Mutating a minibinder against a bacterial transcriptional repressor

The target was a transcriptional repressor from Bacteria candidate phyla.

Target sequence: MQTTLLKERLKAHGMSITKPRTRIFEYFLMAERPVTIQELVAENNTIHYATIYRTIHSLMQAGVIQQVPIGFTYTYELSDVFKPHHHHVTCEVCHKSMIVHSRDIENLMHRVTIQAGMQPTRHHFEAYGICQACVSE

Starting binder, 74 residues: PSLREFLDILLQIAHRHQSDPELSDAAEKIYAAVEDIHDKGENVTVAQLIERLRAMGDPGVDQLVDETEAALNQ

Modelled complex:
């Protein structure tokens, strides 16, 4: 199902489905947080690094992935077409993450962007805490 | 600089500009050229790679090569 949608998005942008494109897409399906290109290169070492750069470029052009700025760097994640409206809450001690889906978060981010005088396009929300296991140790 | 060092900087610069509509195609051409050299097992020097990239006649590619050379002159 997800691979069929991938193929349709690639075809709509004049692109074919390839093994690197499929492998990197599947990596993003399993990813629990946005990743840097350096992390992609390190974690997909059977793919040559120039191929990873090229694959990221093509997946961005096709709208399969989107860029997420974090500090002074960029990370990547699946676009809303494939993985809509998910956010992470991370334990600062053990680094386990939970995905949070909340309409209230979406409405708040939309509203504050408009109140700041901007047209909403995308947002990033991340929360940190200490999970119950780490608090009780 | 070694070929690997040059390639690392070249690819990082191309990646930095790949969302710029004027440089997006140039970035793709650079990625494709580096991938092709690897897939064919070619042994190229930095000078040979630069000559090949500039022979494309693409001002965007030339700009990205210029930026790479400038970064390595630091």
């Amino acid at each position: 199902m997800q691979t069929t949608l991938l193929k349709e998005r690639l075809k709509a942008h004049g692109m074919s489905i390839t093994k690197p494109r499929t492998r990197i897409f599947e990596y993003f399906l399993m990813a629990e947080r946005p990743v840097t290109i350096q992390e992609l290169v390190a974690e997909n070492n059977t793919i040559h690094y120039a191929t990873i750069y090229r694959t990221i470029h093509s997946l961005m052009q096709a709208g399969v992935i989107q860029q997420v700025p974090i500090g002074f760097t960029y990370t990547y994640e699946l676009s809303d077409v494939f993985k809509p409206h998910h956010h992470h809450v991370t334990c600062e001690v053990c680094h386990k993450s939970m995905i949070v889906h909340s309409r209230d978060i979406e409405n708040l981010m939309h509203r504050v962007t408009i109140q700041a005088g901007m047209q909403p396009t995308r947002h990033h929300f991340e929360a940190y805490g200490i999970c119950q296991a780490c608090v009780s140790e | 600089p070694s070929l690997r060092e040059f390639l690392d900087i070249l690819l990082q610069i191309a990646h930095r500009h790949q969302s710029d509509p004027e440089l997006s195609d140039a970035a793709e051409k650079i990625y494709a050229a580096v991938e092709d050299i690897h897939d064919k097992g070619e042994n190229v020097t930095v000078a040979q790679l630069i000559e090949r990239l500039r022979a494309m006649g693409d001002p965007g590619v030339d700009q990205l090569v210029d930026e790479t050379e400038a970064a390595l002159n630091q």

All structures and outcomes here were predicted by computation, not measured, and real binding may differ.

When introduced into the starting binder, H38Q was predicted to impair binding. His38, on the binder's second helix, had rested against target His48. The glutamine variant had no reliable pose, so the cause was unclear, and the starting design remained the parent.

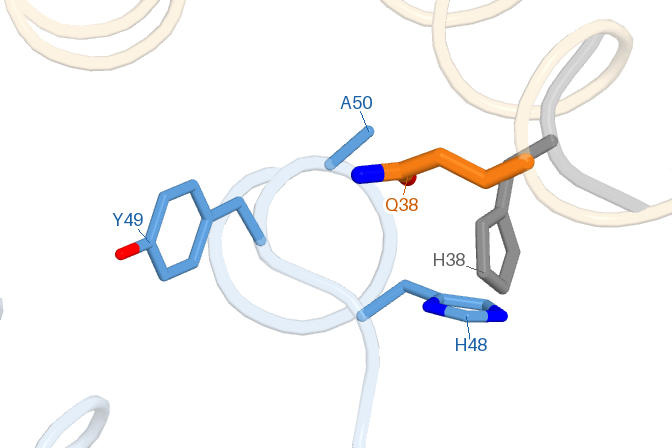
H38Q near target His48, Tyr49 and Ala50, with the old side chain gray, the new one orange and the target's residues blue. Throughout, dashed lines are the polar contacts of just the one model drawn; the discussion ignores those that don't recur across predictions.

In the H15V variant, predicted recognition of the target improved over the parent. On the first helix, His15 had touched target Ile37, Tyr53 and Tyr76, hydrogen bonding to the last. Valine kept only nonpolar contact with the tyrosines, while binder Gln12 reached target Tyr53 and binder Gln18 reached target Met60 and Gln61. The smaller side chain perhaps let its neighbors settle closer. This became the parent.

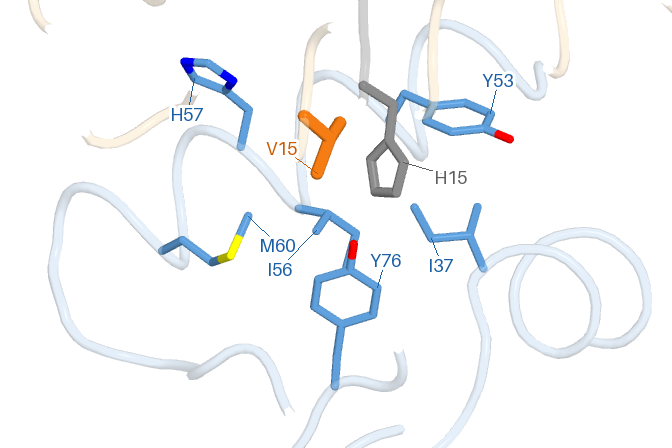
H15V with target Ile37, Tyr53, Met60 and Tyr76.

S24T, placed in that parent, appeared favorable to modelled binding. On the second helix, serine's hydrogen bond to target His57 gave way to threonine resting against target Gln61. The pose shifted, bringing binder Arg4 to target Val41 and binder Leu7 to target Ala50 and Tyr53, while binder Leu11 left target Tyr49 and Ala50. The gain may have come from this reseating, and S24T was carried forward.

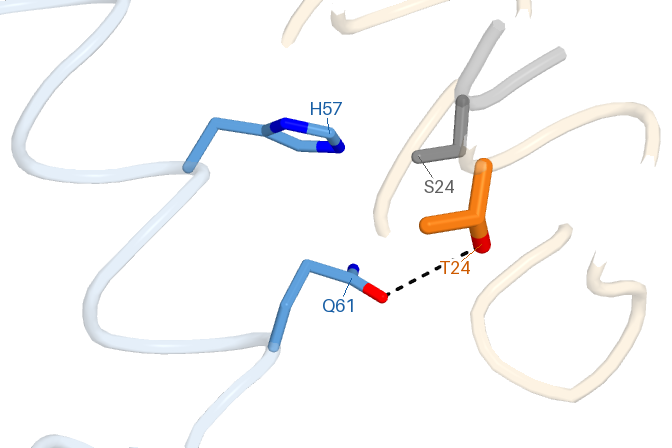
S24T with target His57 and Gln61.

Y31I, within the binding region, strongly disfavored predicted binding. Binder Tyr31 had lain against target Tyr53, Arg54 and His57, and isoleucine left no dependable pose. A branched aliphatic group probably could not replace a flat ring among these aromatic and cationic side chains.

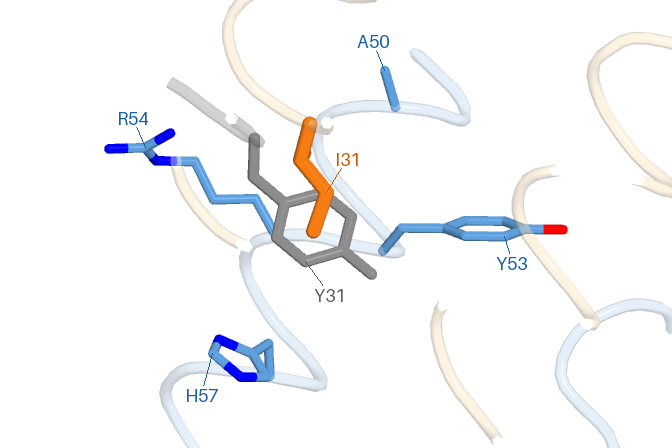
Y31I with target Tyr53, Arg54 and His57.

Introducing D8L was predicted to weaken binding. Asp8, on the first helix, had touched and hydrogen bonded to target Tyr53, which leucine only grazed. Binder Gln12 also lost its hydrogen bonds to target Gln67 and Tyr76, and binder Arg4 left target Val41. A small polar residue seemed better suited here, and Asp8 stayed.

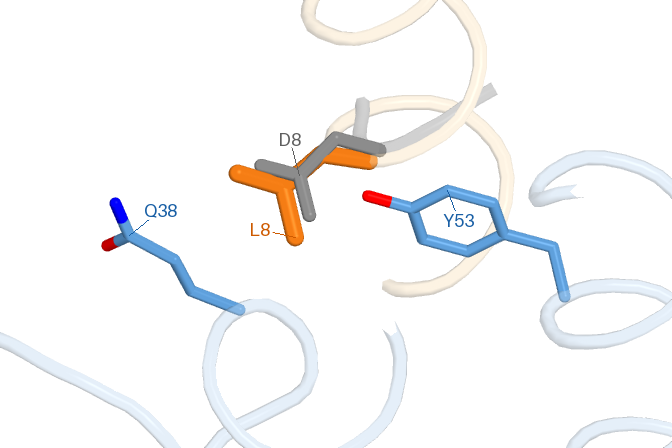
D8L with target Gln38 and Tyr53.

In the L7F/Q18V variant, computed recognition was far poorer than in the parent. Phe7 kept leucine's contacts with target Tyr49 and Tyr53 but lost Ala50. In the binder's loop, Val18 settled against target Gln61, which glutamine had only brushed, and binder His38 lost its hydrogen bond to target His48. The ring may have been too bulky, but neither mutation was tested alone.

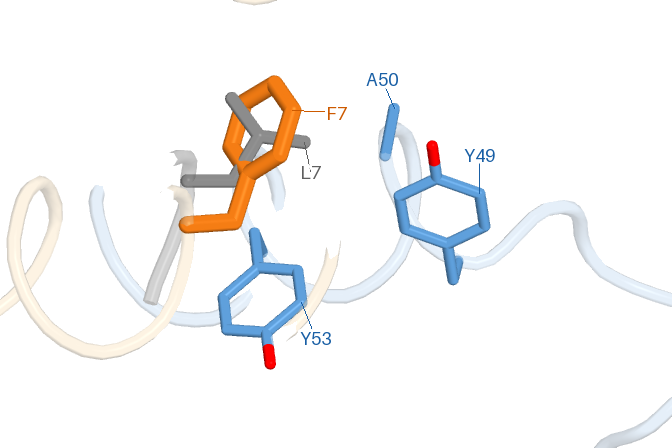
L7F with target Tyr49, Ala50 and Tyr53.

R4N/E35P looked highly unfavorable to modelled binding. Arg4 had stretched across target Val41, Tyr49 and Tyr53, whereas the shorter asparagine no longer reached Val41. Pro35 touched target Ala50 but gave up glutamate's hydrogen bond to target Thr51 and salt bridge with target Arg54. Proline also tends to disrupt helices, so either mutation could have been costly.

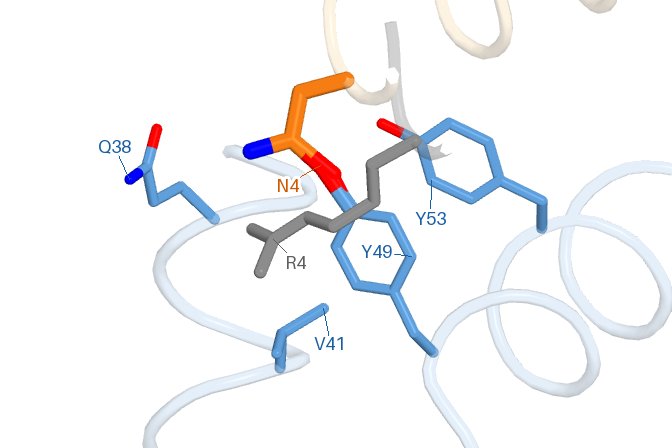
R4N with target Val41, Tyr49 and Tyr53.

R4Y/D8F, both on the first helix, strongly disfavored predicted binding. Tyr4 touched the same target residues as arginine, and Phe8 still met target Tyr53, though without the hydrogen bond. These modest contact changes did not explain so large a drop.

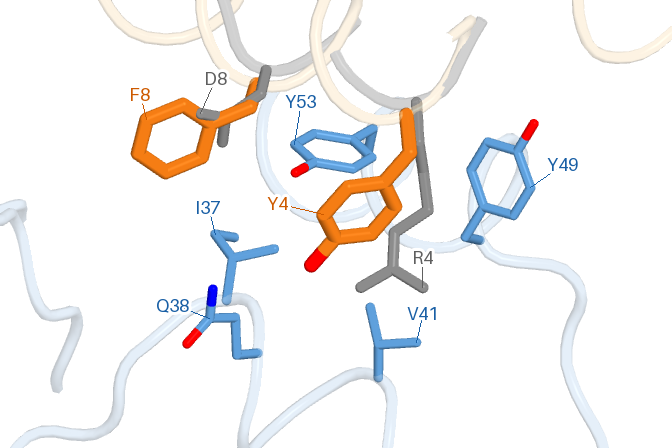
R4Y/D8F with target Val41, Tyr49 and Tyr53.

When introduced again, now alongside H15V/S24T, H38Q was predicted to improve binding. Histidine had touched and hydrogen bonded to target His48. Glutamine lay against His48 and Tyr49 and hydrogen bonded to the target backbone at Tyr49 and Ala50, while binder Val34 and Glu35 closed on Ala50. The earlier shift in pose may have brought that backbone within reach of the amide, which would explain why the same mutation fared differently in the starting design. This became the parent.

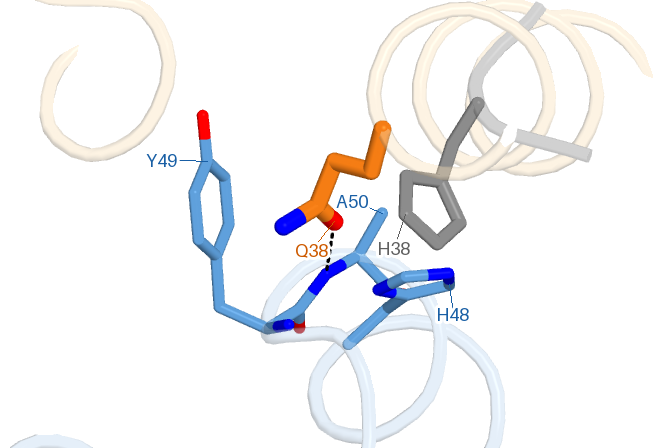
H38Q with target His48, Tyr49 and Ala50.

In the L3Q/Q18R variant, predicted recognition was poorer than in the parent. Gln3, on the first helix, kept leucine's contact with target Tyr49 and added a hydrogen bond, while Arg18, like glutamine, hardly reached target Gln61. However, binder Gln38 lost its bond to the Tyr49 backbone and binder Glu35 left target Ala50, so the new bond may simply have displaced better interactions.

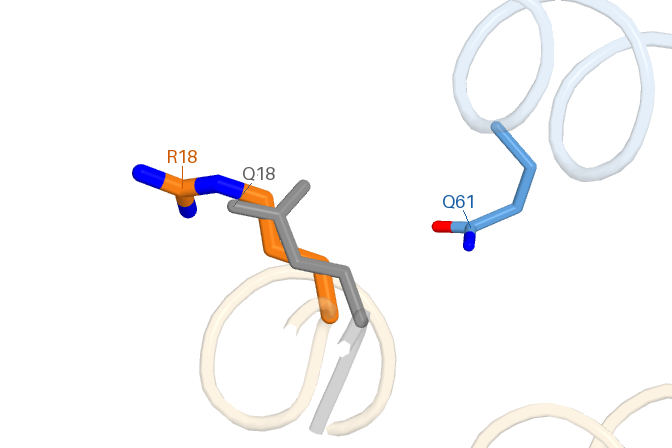
Q18R with target Gln61.

L3S/D39M appeared very unfavorable to computed binding. Leu3 had rested on target Tyr49, and Asp39, on the second helix, had hydrogen bonded to target His48. Neither replacement held a lasting contact, and binder Arg4, Leu7 and Asp8 also lost interactions. Both mutations removed a hold on the same target region, and their effects could not be separated.

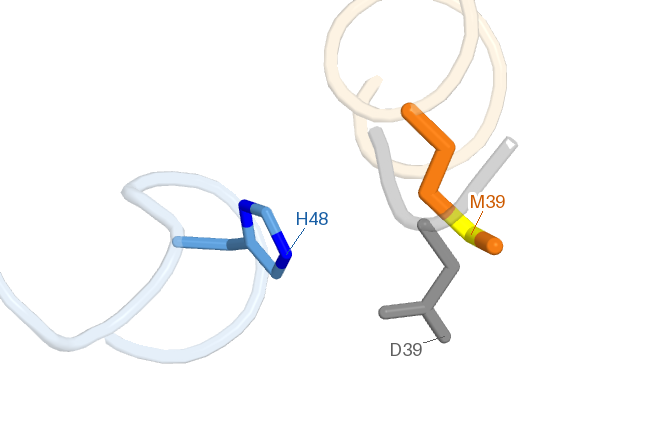
D39M with target His48.

D8E/Q38D disfavored predicted binding. Glu8 kept the hydrogen bond to target Tyr53 and added one to the target's own Gln38. Binder Asp38 hydrogen bonded to target His48 and Tyr49, but glutamine's bonds to the target backbone were gone. That loss was a plausible cause, since aspartate is shorter and lacks an amide donor, although D8E may have contributed.

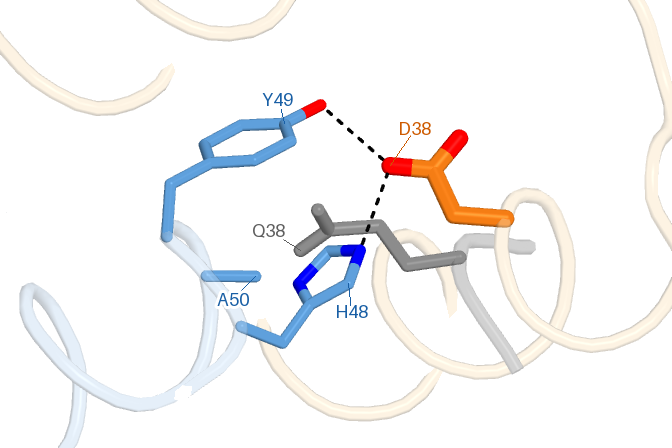
Q38D with target His48, Tyr49 and Ala50.

Introducing L11R/D39H was predicted to impair binding severely. Binder Leu11 had sat against target Tyr53 and His57, and binder Asp39 had bonded to target His48. No trustworthy pose emerged. Burying a charge at position 11 was a likely problem, though it was not isolated.

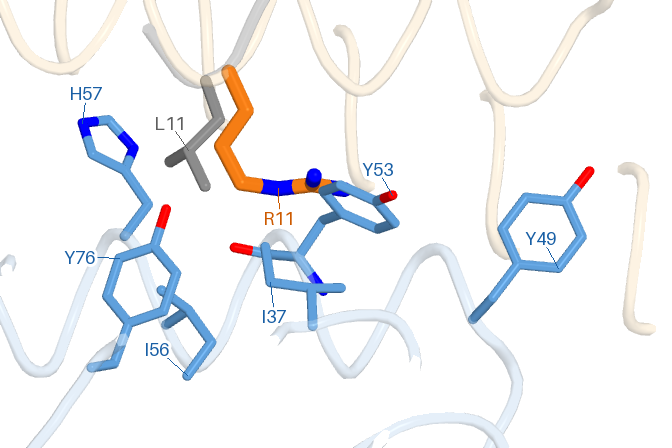
L11R laid onto the parent's pose, with target Tyr53, Ile56 and His57.

In the D8N/D39E variant, modelled recognition was about equal to the parent's. Asn8 touched target Tyr53 without hydrogen bonding, and Glu39 only skimmed target His48. Neither original hydrogen bond therefore seemed essential when the replacements were similar polar residues. The parent was kept.

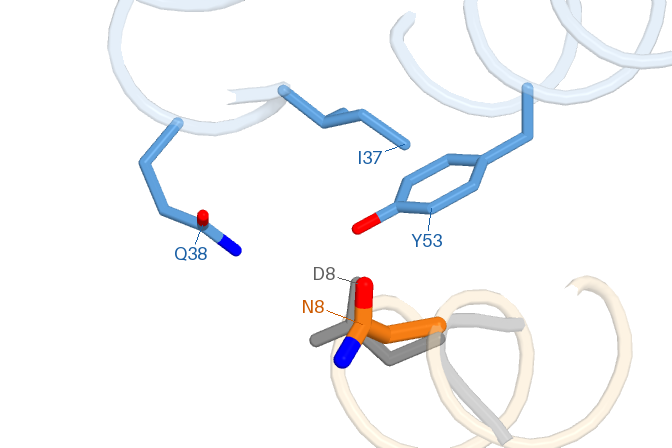
D8N with target Ile37, Gln38 and Tyr53.

A27T seemed inconsequential for predicted binding. On the second helix, threonine made fuller contact with target His57 than alanine had. There was evidently room for it but no clear benefit, and Ala27 stayed.

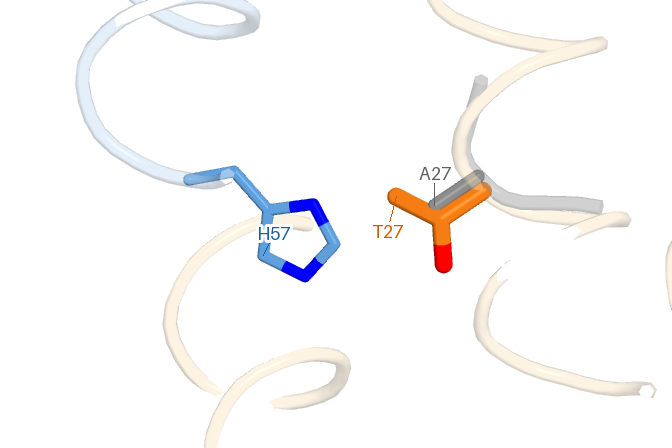
A27T with target His57.

L11N, within the binding region, strongly disfavored computed binding. Leucine's contacts with target Tyr53 and His57 gave way to a complex with no reliable pose. This single mutation, consistent with the arginine variant, suggested that position 11 needed a hydrophobic side chain.

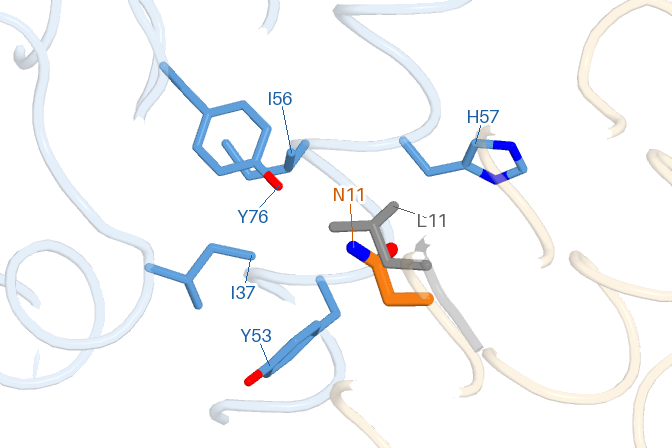
L11N laid onto the parent's pose, with target Tyr53, Ile56 and His57.

When introduced together, E28D/Y31F were predicted to improve binding. Asp28 kept the salt bridge with target Arg54 while giving up glutamate's packing against it. Phe31 retained tyrosine's contacts with target Tyr53, Arg54 and His57, suggesting that the ring mattered more than the hydroxyl. Binder Arg4 gained contact with target Tyr53, and binder Leu11 with target Ile56. Both mutations were kept, and neither could take the credit alone.

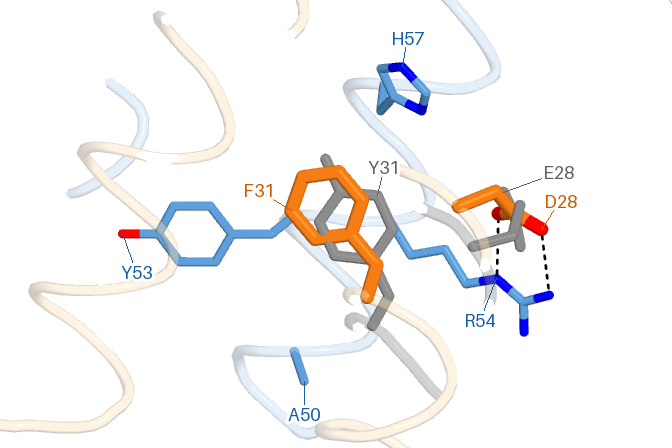
E28D/Y31F with target Ala50, Tyr53, Arg54 and His57.

That last candidate, carrying H15V/S24T/E28D/Y31F/H38Q, was the best overall, with a confidently modelled interface and far better predicted binding than the starting design.

Final sequence: PSLREFLDILLQIAVRHQSDPELTDAADKIFAAVEDIQDKGENVTVAQLIERLRAMGDPGVDQLVDETEAALNQ

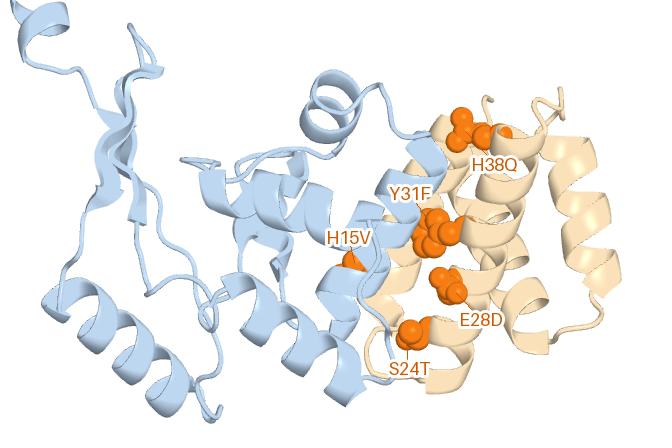
The final complex, with the target pale blue, the binder pale orange and the side chains that differ from the start as orange spheres.

Overall, the predictions favored a nonpolar center around target Tyr53 and His57, built from binder Leu11 and an aromatic ring at 31. Leu7 and the long Arg4 extended it toward target Tyr49 and Val41, while compact Val15 and Thr24 met target Met60 and Gln61. Around that center, the best design placed acids at 28 and 35 against target Arg54, a small polar residue at 8, and Gln12 against target Gln67 and Tyr76. Binder Gln38 bonded to the target backbone at Tyr49 and Ala50, but was favored only once H15V/S24T were present.

The predictions argued most clearly against polar residues at binder position 11, isoleucine at 31 and leucine at 8. Proline at 35, aromatics at 4, 7 or 8, polar residues at 3, aspartate at 38 and nonacidic residues at 39 also looked risky, though each was tried only alongside another mutation.